# A nanobody against a DUF2285 domain-containing protein

Target, a DUF2285 domain-containing protein from Sphingomonadaceae: MPCTVFEVRRLAPEASVATRYDQQHFVTYARLLSAERAGADWREAASSILLCDVDRDPDGSRQCWESHLARAHWVVGA

Starting nanobody: QVQLVESGGGLVQAGGSLRLSCAASGSISNILRMGWYRQAPGKQRELVAAILIGDIIEYADSVKGRFTISRDNAKNTVYLQMNSLKPGDTAVYYCNLRLFIGIEIEDYWGQGTQVTVSS

Here is the predicted structure of the unmutated complex.
């Protein structure tokens, strides 16, 4: 499979319907949910999964993690 | 189009076991959730067990330790092994599949299979 890299935005979509961003990032969502289930620290998930620079921008990294995790839960409907 | 075919329900005495199967066919990719819900007469449909993306498994508290969900990805089939059945498990059990169809999220449901647990 060719390596296709989709940019992670600062905030996940808030639309009431699925978006192309969601389809392109469902693996990212899966990794976030797995990390949450494993009890991973949000800083670790933000840096390793969302590629945030947590040390440089902790507030922005937190918001990125929160929005994408919430979106992941919405996408799976659980 | 996706079609779900459930099987394995029936009548069983308390303490017994049943294994439910749900085979999914059609255009299947990007599965978000696959699992089982149940509805008893006069009650709302409730989650029993589901496999989410990331291989996360969720169970209702009332079935933990007694029920086991699993899947065979090659067959697009999900199973529910139900052990130590109680009369309170009596319900119609519905298979659910949630997935992307194109860019849209779709939920598909089976027609349901009756499970009746006699005392």
């Amino acid at each position: 499979m060719p390596c296709t890299v989709f940019e992670v935005r600062r905030l996940a979509p808030e639309a009431s319907v699925a978006t192309r961003y969601d389809q392109q990032h469902f693996v990212t969502y899966a990794r976030l949910l797995s990390a949450e289930r494993a009890g991973a620290d949000w800083r670790e998930a933000a840096s390793s999964i969302l590629l945030c620079d947590v040390d440089r921008d902790p507030d922005g990294s937190r918001q990125c993690w929160e929005s994408h995790l919430a979106r992941a839960h919405w996408v799976v409907g659980a | 189009q996706v079609q779900l075919v459930e099987s394995g329900g029936g009548l069983v005495q308390a303490g017994g076991s049943l294994r439910l199967s749900c085979a999914a066919s059609g255009s299947i990719s990007n599965i978000l959730r696959m699992g089982w819900y149940r509805q008893a007469p006069g009650k709302q449909r409730e989650l029993v067990a589901a496999i989410l993306i990331g291989d996360i498994i969720e169970y209702a508290d009332s079935v933990k330790g007694r029920f086991t969900i699993s899947r065979d990805n090659a067959k697009n089939t999900v199973y529910l092994q139900m052990n130590s059945l109680k009369p309170g498990d009596t319900a119609v059990y519905y298979c659910n599949l949630r997935l992307f169809i194109g860019i849209e999220i779709e939920d598909y449901w089976g027609q349901g299979t009756q499970v009746t647990v006699s005392s």

Numbering is sequential along each chain, with no antibody scheme. All structures and binding changes come from computational prediction, and none is measured at the bench.

The target site combines a helical face from Gln23 to Ala38, a loop around Ala18, and the chain's tail, Trp74 to Ala78. At the start, the binder's CDR2 lies against the helix, CDR3 reaches toward the loop, and arginines from CDR1 and CDR3 hydrogen-bond to the tail's backbone. Each variant is made from the parent sequence, the best design up to that point.

## CDR3 beside target Gln23

Against the parent sequence, swapping phenylalanine 100 to tryptophan is predicted to leave a far poorer binder. Binder Phe100 rests against target Asp22, Gln23 and Val75, where helix and tail meet. The variant cannot be docked reliably; perhaps the larger indole does not fit this junction.

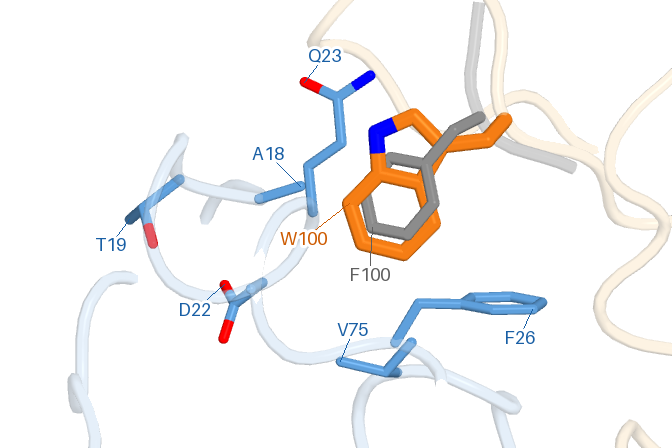
Phenylalanine 100 to tryptophan, with the old side chain gray, the new one orange, and target residues including Asp22, Gln23 and Val75 blue. In every panel, a dashed line is a polar contact in that particular model; some don't hold up in repeat predictions, and the text doesn't count them.

As for glycine 102 to phenylalanine, the nanobody ends up binding far worse in the prediction. The backbone of binder Gly102 hydrogen-bonds to target Gln23, while the variant has no dependable placement. The loop may need glycine's flexibility or small size here.

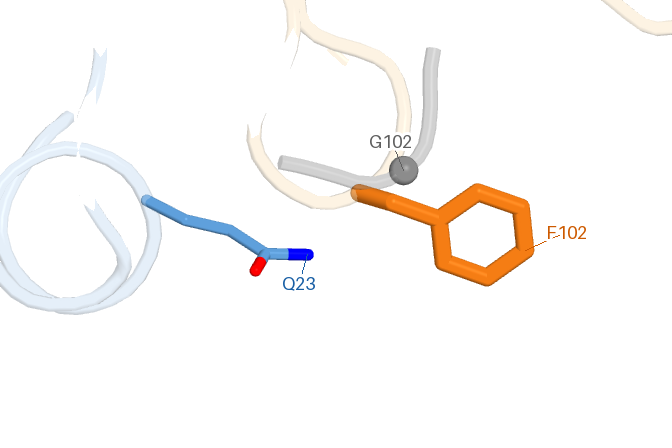
Glycine 102 to phenylalanine, beside target Gln23.

## CDR2 and the arginines facing the tail

Together, isoleucine 53 to leucine, glycine 54 to serine and arginine 98 to asparagine likely lose heavily on modelled binding. In the parent, Ile53 sits among target Tyr29, Ala30, Leu33 and Val76. The binder's Gly54 backbone bonds to target Ser34, and its Arg98 to the tail. The variant's position is uncertain, and no swap can be singled out.

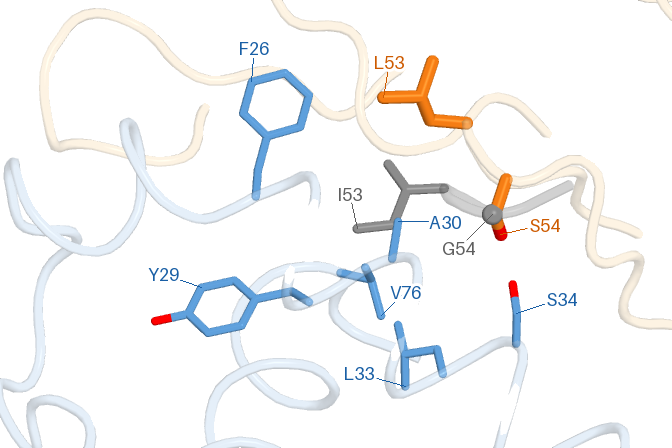
Isoleucine 53 to leucine and glycine 54 to serine, laid onto the parent's pose near target Tyr29, Ala30, Leu33 and Ser34.

Predicted affinity following glycine 54 to glutamine turns out much lower. Binder Gln54 lies against target Val27, and the backbone bond to target Ser34 is gone. Binder Ile56 gains target Ala30, but binder Ile53 loses target Tyr29, Leu33 and Val76. Adding this side chain seems to displace the loop at the cost of hydrophobic packing.

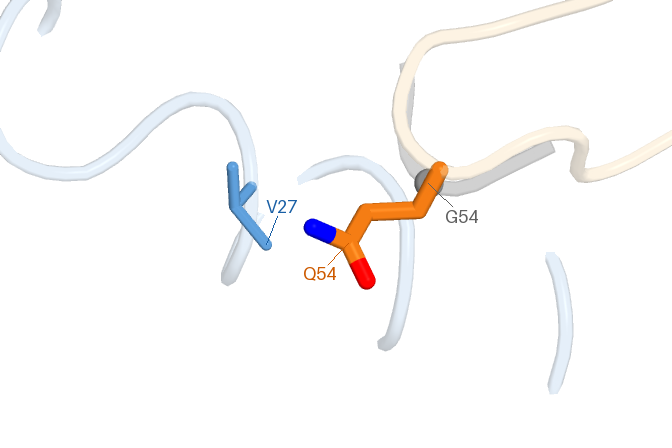
Glycine 54 to glutamine near target Val27, with the old binder laid onto the new pose.

Swapping arginine 98 to lysine is predicted to make a poorer binder than the parent. Binder Arg98 hydrogen-bonds to the backbone of target Trp74 and Val75 and leans on Val76; lysine keeps only the Val76 contact. Charge alone appears insufficient, plausibly because arginine's broad guanidinium can reach neighbouring carbonyls at a helix end more readily than lysine's amine.

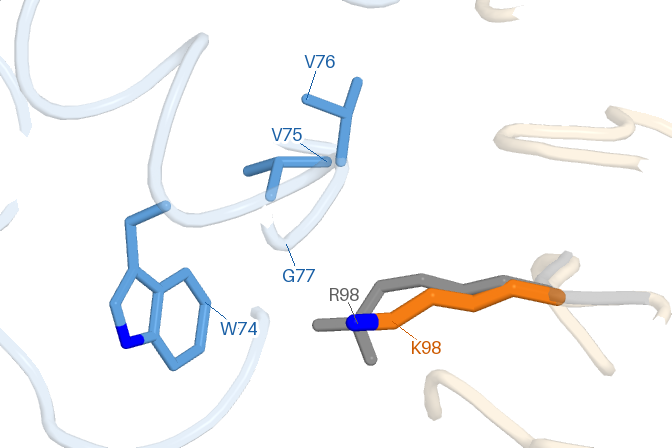
Arginine 98 to lysine, with target Trp74 through Gly77.

With leucine 52 to valine, the design ends up with better predicted binding. Binder Leu52 touches target Ala78, whereas Val52 meets target Val76, and binder Ile56 lets go of target Ser34. Val76 may offer a firmer hydrophobic surface than the target's terminal alanine. This variant becomes the parent sequence.

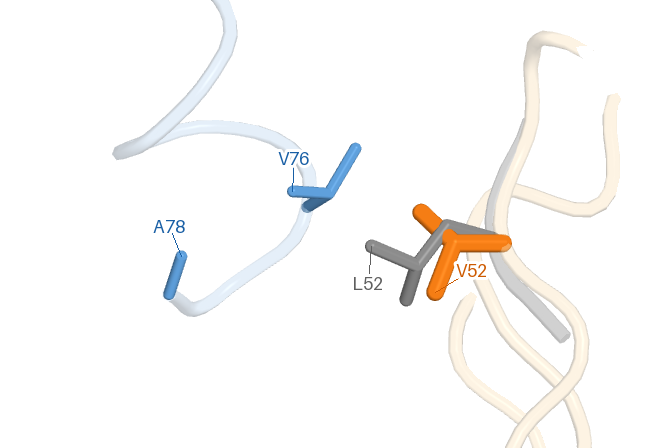
Leucine 52 to valine, with target Val76 and Ala78.

Against this new parent, arginine 33 to asparagine, glycine 54 to leucine and glutamate 58 to tyrosine likely lose on computed binding. Binder Asn33 keeps the bond to the target Val76 backbone, but Leu54 gives up target Ser34 and finds no lasting partner. Binder Glu58, initially salt-bridged to target Arg37, has no stable contact in this parent; Tyr58 reaches target Arg37 and Ala78. Contacts elsewhere both form and break, so the cause is unresolved.

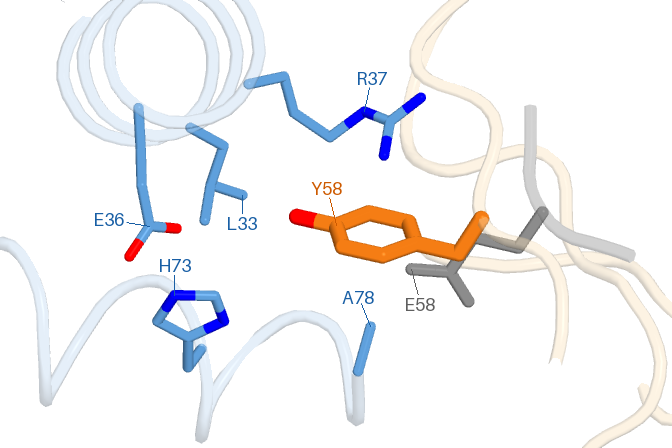
Glutamate 58 to tyrosine, with target residues including Arg37 and Ala78.

## The helix face and the neighbouring loop

Computed affinity after valine 52 to leucine, glutamate 58 to isoleucine and phenylalanine 100 to tyrosine turns out higher. The pose shifts, and the restored binder Leu52 now nestles against target Ala30, Leu33 and Val76. Binder Ile58 meets target Ser34, Arg37 and Ala78, while Tyr100 keeps target Gln23 and trades Asp22 and Val75 for Phe26.

Nearby, binder Ile53 moves from target Ala30 to Val27, and binder Ile56 picks up target Ala30 and Arg31, though CDR1 loses some contact. Hydrophobic coverage of the helix may explain the gain, but no swap is isolated. All three carry forward.

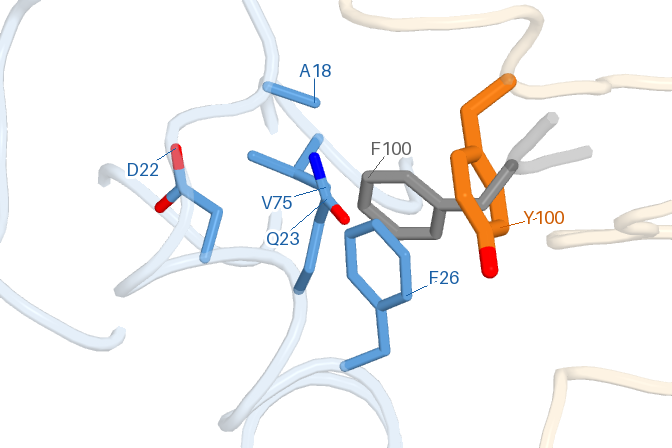
Phenylalanine 100 to tyrosine, near target Asp22, Gln23, Phe26 and Val75.

Relative to that parent, isoleucine 53 to valine, leucine 99 to arginine and isoleucine 103 to asparagine are predicted to give a better binder. Binder position 53 stays on target Phe26 and Val27, and position 99 has no persistent contact either way. Binder Asn103, like the isoleucine, touches target Val17 and pairs backbone to backbone with Ala18. The gains lie elsewhere: binder Arg98 settles on target Val76, and binder Gly102 bonds to target Gln23, suggesting a better seated CDR3. All three swaps enter the parent sequence.

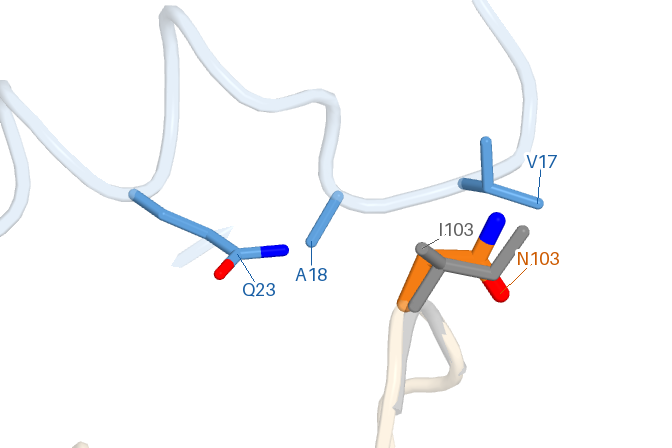
Isoleucine 103 to asparagine, with target Val17, Ala18 and Gln23.

As for leucine 32 to tyrosine, isoleucine 56 to leucine and isoleucine 58 to arginine, modelled binding ends up far worse. In the parent, Leu32 covers target Phe26, Ile56 covers target Ala30 and Arg31, and Ile58 covers target Ser34. No trustworthy complex emerges. An arginine near target Arg37 could be repelled, though either other swap might matter as much.

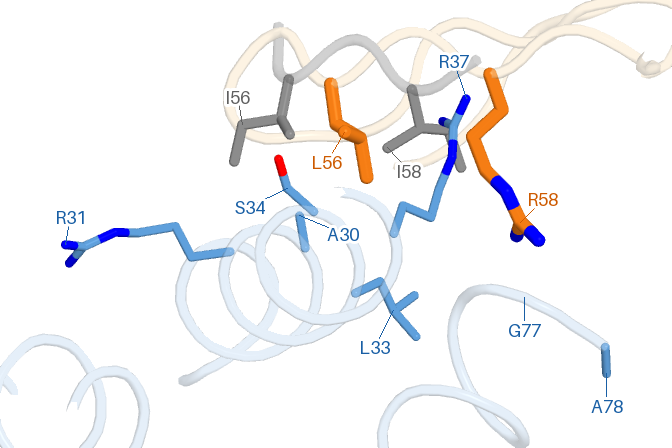
Isoleucine 56 to leucine and isoleucine 58 to arginine, near target Ala30, Arg31, Ser34 and Arg37.

Leucine 52 to phenylalanine, tyrosine 100 to alanine and glycine 102 to aspartate likely lose to the parent by a wide margin on predicted binding. Binder Phe52 only grazes target Ala30, Leu33 and Val76, where leucine sits snugly. Binder Ala100 keeps target Phe26 but drops Gln23, to which binder Asp102 retains the backbone bond. Binder Ile58 gains target Leu33, while framework Leu47 leaves target Arg37. Looser packing at 52 and 100 is a plausible cause.

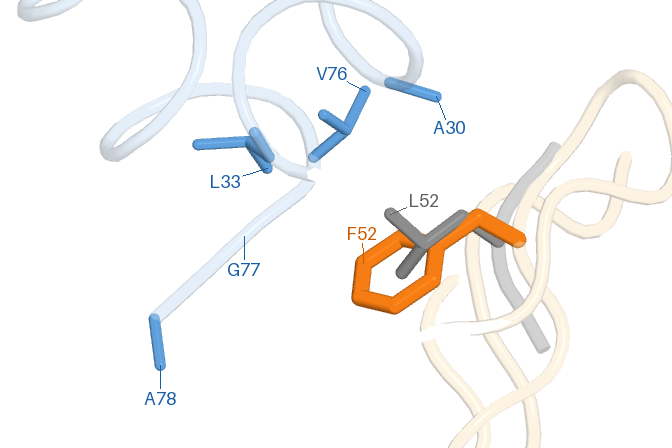
Leucine 52 to phenylalanine, near target Ala30, Leu33 and Val76.

## Around target Phe26 and the tail

Following valine 53 to leucine, expected affinity turns out much lower. Both binder side chains contact target Phe26 and Val27, and the only contact lost is between binder Leu47 and target Arg37. That hardly explains so large a drop. Valine and isoleucine both branch next to the backbone, and that shape may matter here.

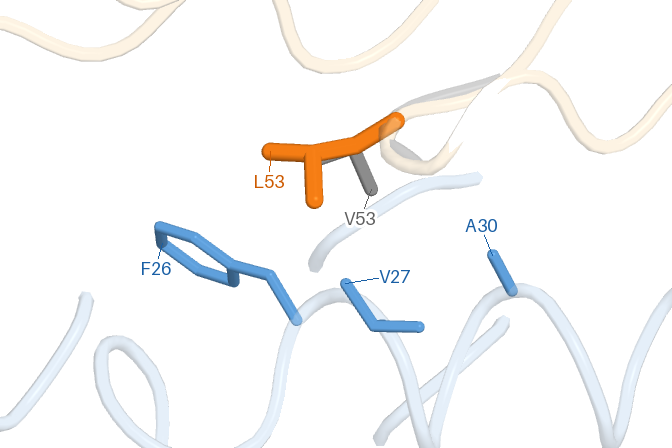
Valine 53 to leucine, with target Phe26, Val27 and Ala30.

Against the parent sequence, leucine 32 to aspartate, glycine 54 to alanine and arginine 98 to histidine are predicted to leave a much weaker binder. The variant finds no convincing pose. Aspartate puts a charge where binder Leu32 meets target Phe26, and histidine is probably too short to replace Arg98's bonds to the tail. Alanine adds bulk where binder Gly54 just brushes target Val27.

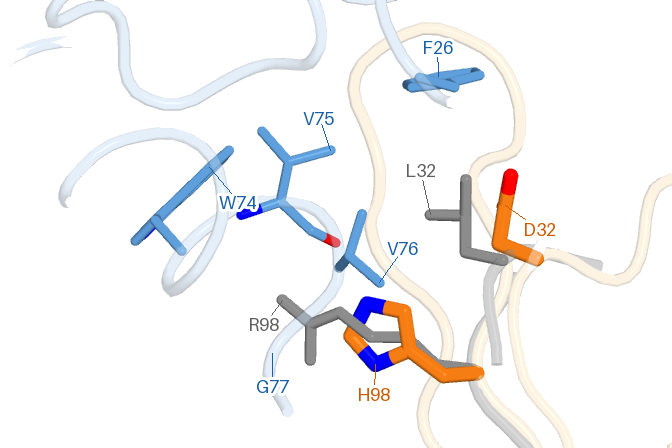
Arginine 98 to histidine and leucine 32 to aspartate, laid onto the parent's pose by target Phe26 and Trp74 through Gly77.

With arginine 33 to proline, valine 53 to threonine and tyrosine 59 to leucine, the nanobody ends up far worse in computed binding. Binder Arg33 bonds to the backbone of target Val76 and Gly77, and proline has no hydrogen to donate. Threonine brings a hydroxyl to the position facing target Phe26 and Val27, while binder Tyr59 only skims target Arg37. The variant's placement is unreliable, so any explanation is tentative.

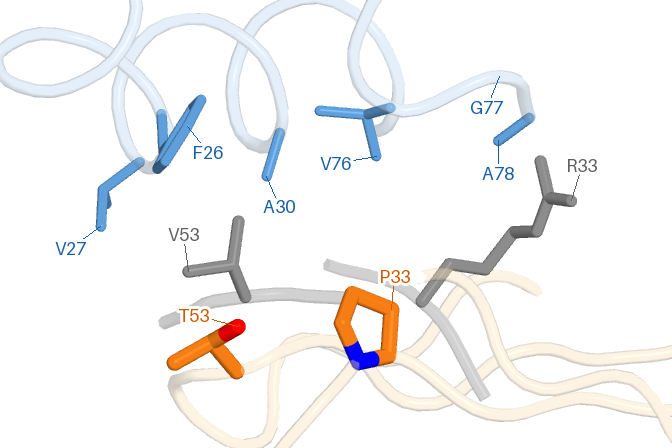
Valine 53 to threonine and arginine 33 to proline, laid onto the parent's pose near target Phe26, Val27, Val76 and Gly77.

Valine 53 to threonine, tyrosine 100 to glycine and isoleucine 105 to arginine likely lose badly to the parent on modelled binding. Again no clear complex forms. Each swap plausibly weakens a largely nonpolar contact: binder Val53 on target Phe26 and Val27, binder Tyr100 on target Gln23 and Phe26, and binder Ile105 on target Ala18, Trp74 and Val75.

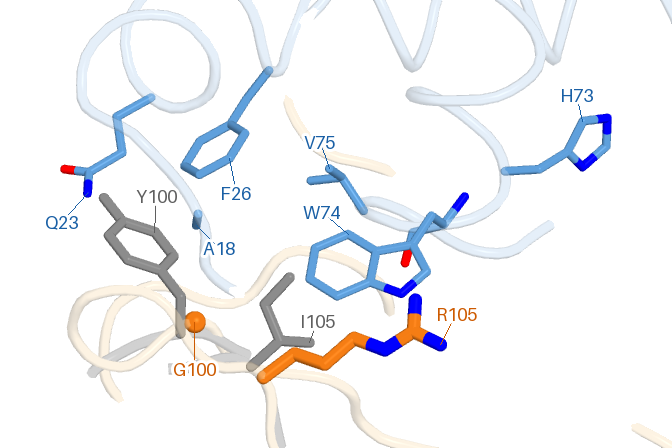
Isoleucine 105 to arginine and tyrosine 100 to glycine, laid onto the parent's pose near target Ala18, Gln23, Phe26, Trp74 and Val75.

Predicted affinity following leucine 32 to phenylalanine turns out far lower. Binder Phe32 keeps leucine's contact with target Phe26 and adds Val75 and Val76. The contacts do not explain the loss, and touching more of the target need not mean a better fit.

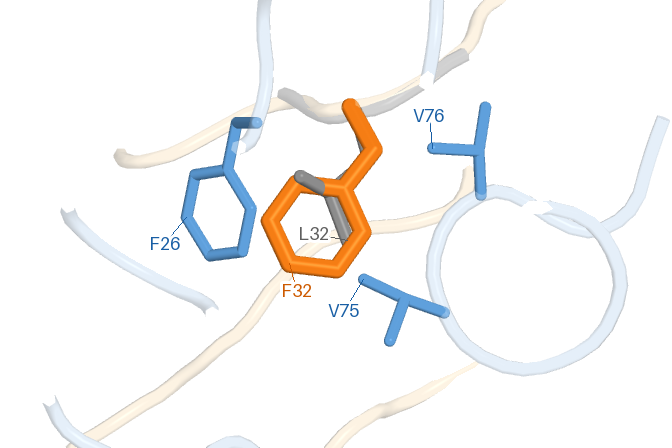
Leucine 32 to phenylalanine, with target Phe26, Val75 and Val76.

## The whole interface

Best design overall: QVQLVESGGGLVQAGGSLRLSCAASGSISNILRMGWYRQAPGKQRELVAAILVGDIIIYADSVKGRFTISRDNAKNTVYLQMNSLKPGDTAVYYCNLRRYIGNEIEDYWGQGTQVTVSS

It carries isoleucine 53 to valine, glutamate 58 to isoleucine, leucine 99 to arginine, phenylalanine 100 to tyrosine and isoleucine 103 to asparagine, with position 52 back at leucine. Its interface is confidently modelled, and it is predicted to bind far better than the start.

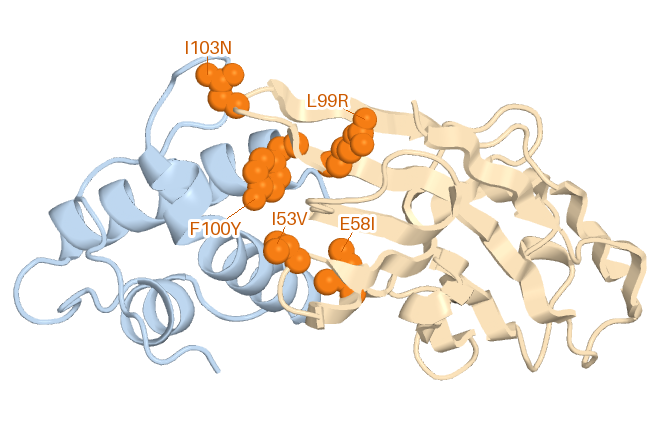
The final complex, with the target pale blue, the binder pale orange, and side chains that differ from the start as orange spheres.

The predictions favor aliphatic binder side chains along the target helix: Leu32 and Val53 on its Phe26, Leu52 between helix and tail, and Ile56 and Ile58 along the stretch from its Ala30 to Ser34. They favor binder Arg98 for hydrogen bonds to the tail's backbone, with Arg33 in a similar role, though that residue is never changed alone. In CDR3 they favor tyrosine or phenylalanine at 100, glycine at 102, backbone pairing at 103 and a hydrophobic residue at 105. The retained swaps all arrive in groups, so their individual worth is unknown.

The clearest things to avoid, each predicted to weaken binding on its own, are phenylalanine at 32 or 102, tryptophan at 100, leucine at 53, glutamine in place of Gly54 and lysine at 98. The combined variants also argue, less directly, against polar or charged side chains at binder positions 32, 53 and 105.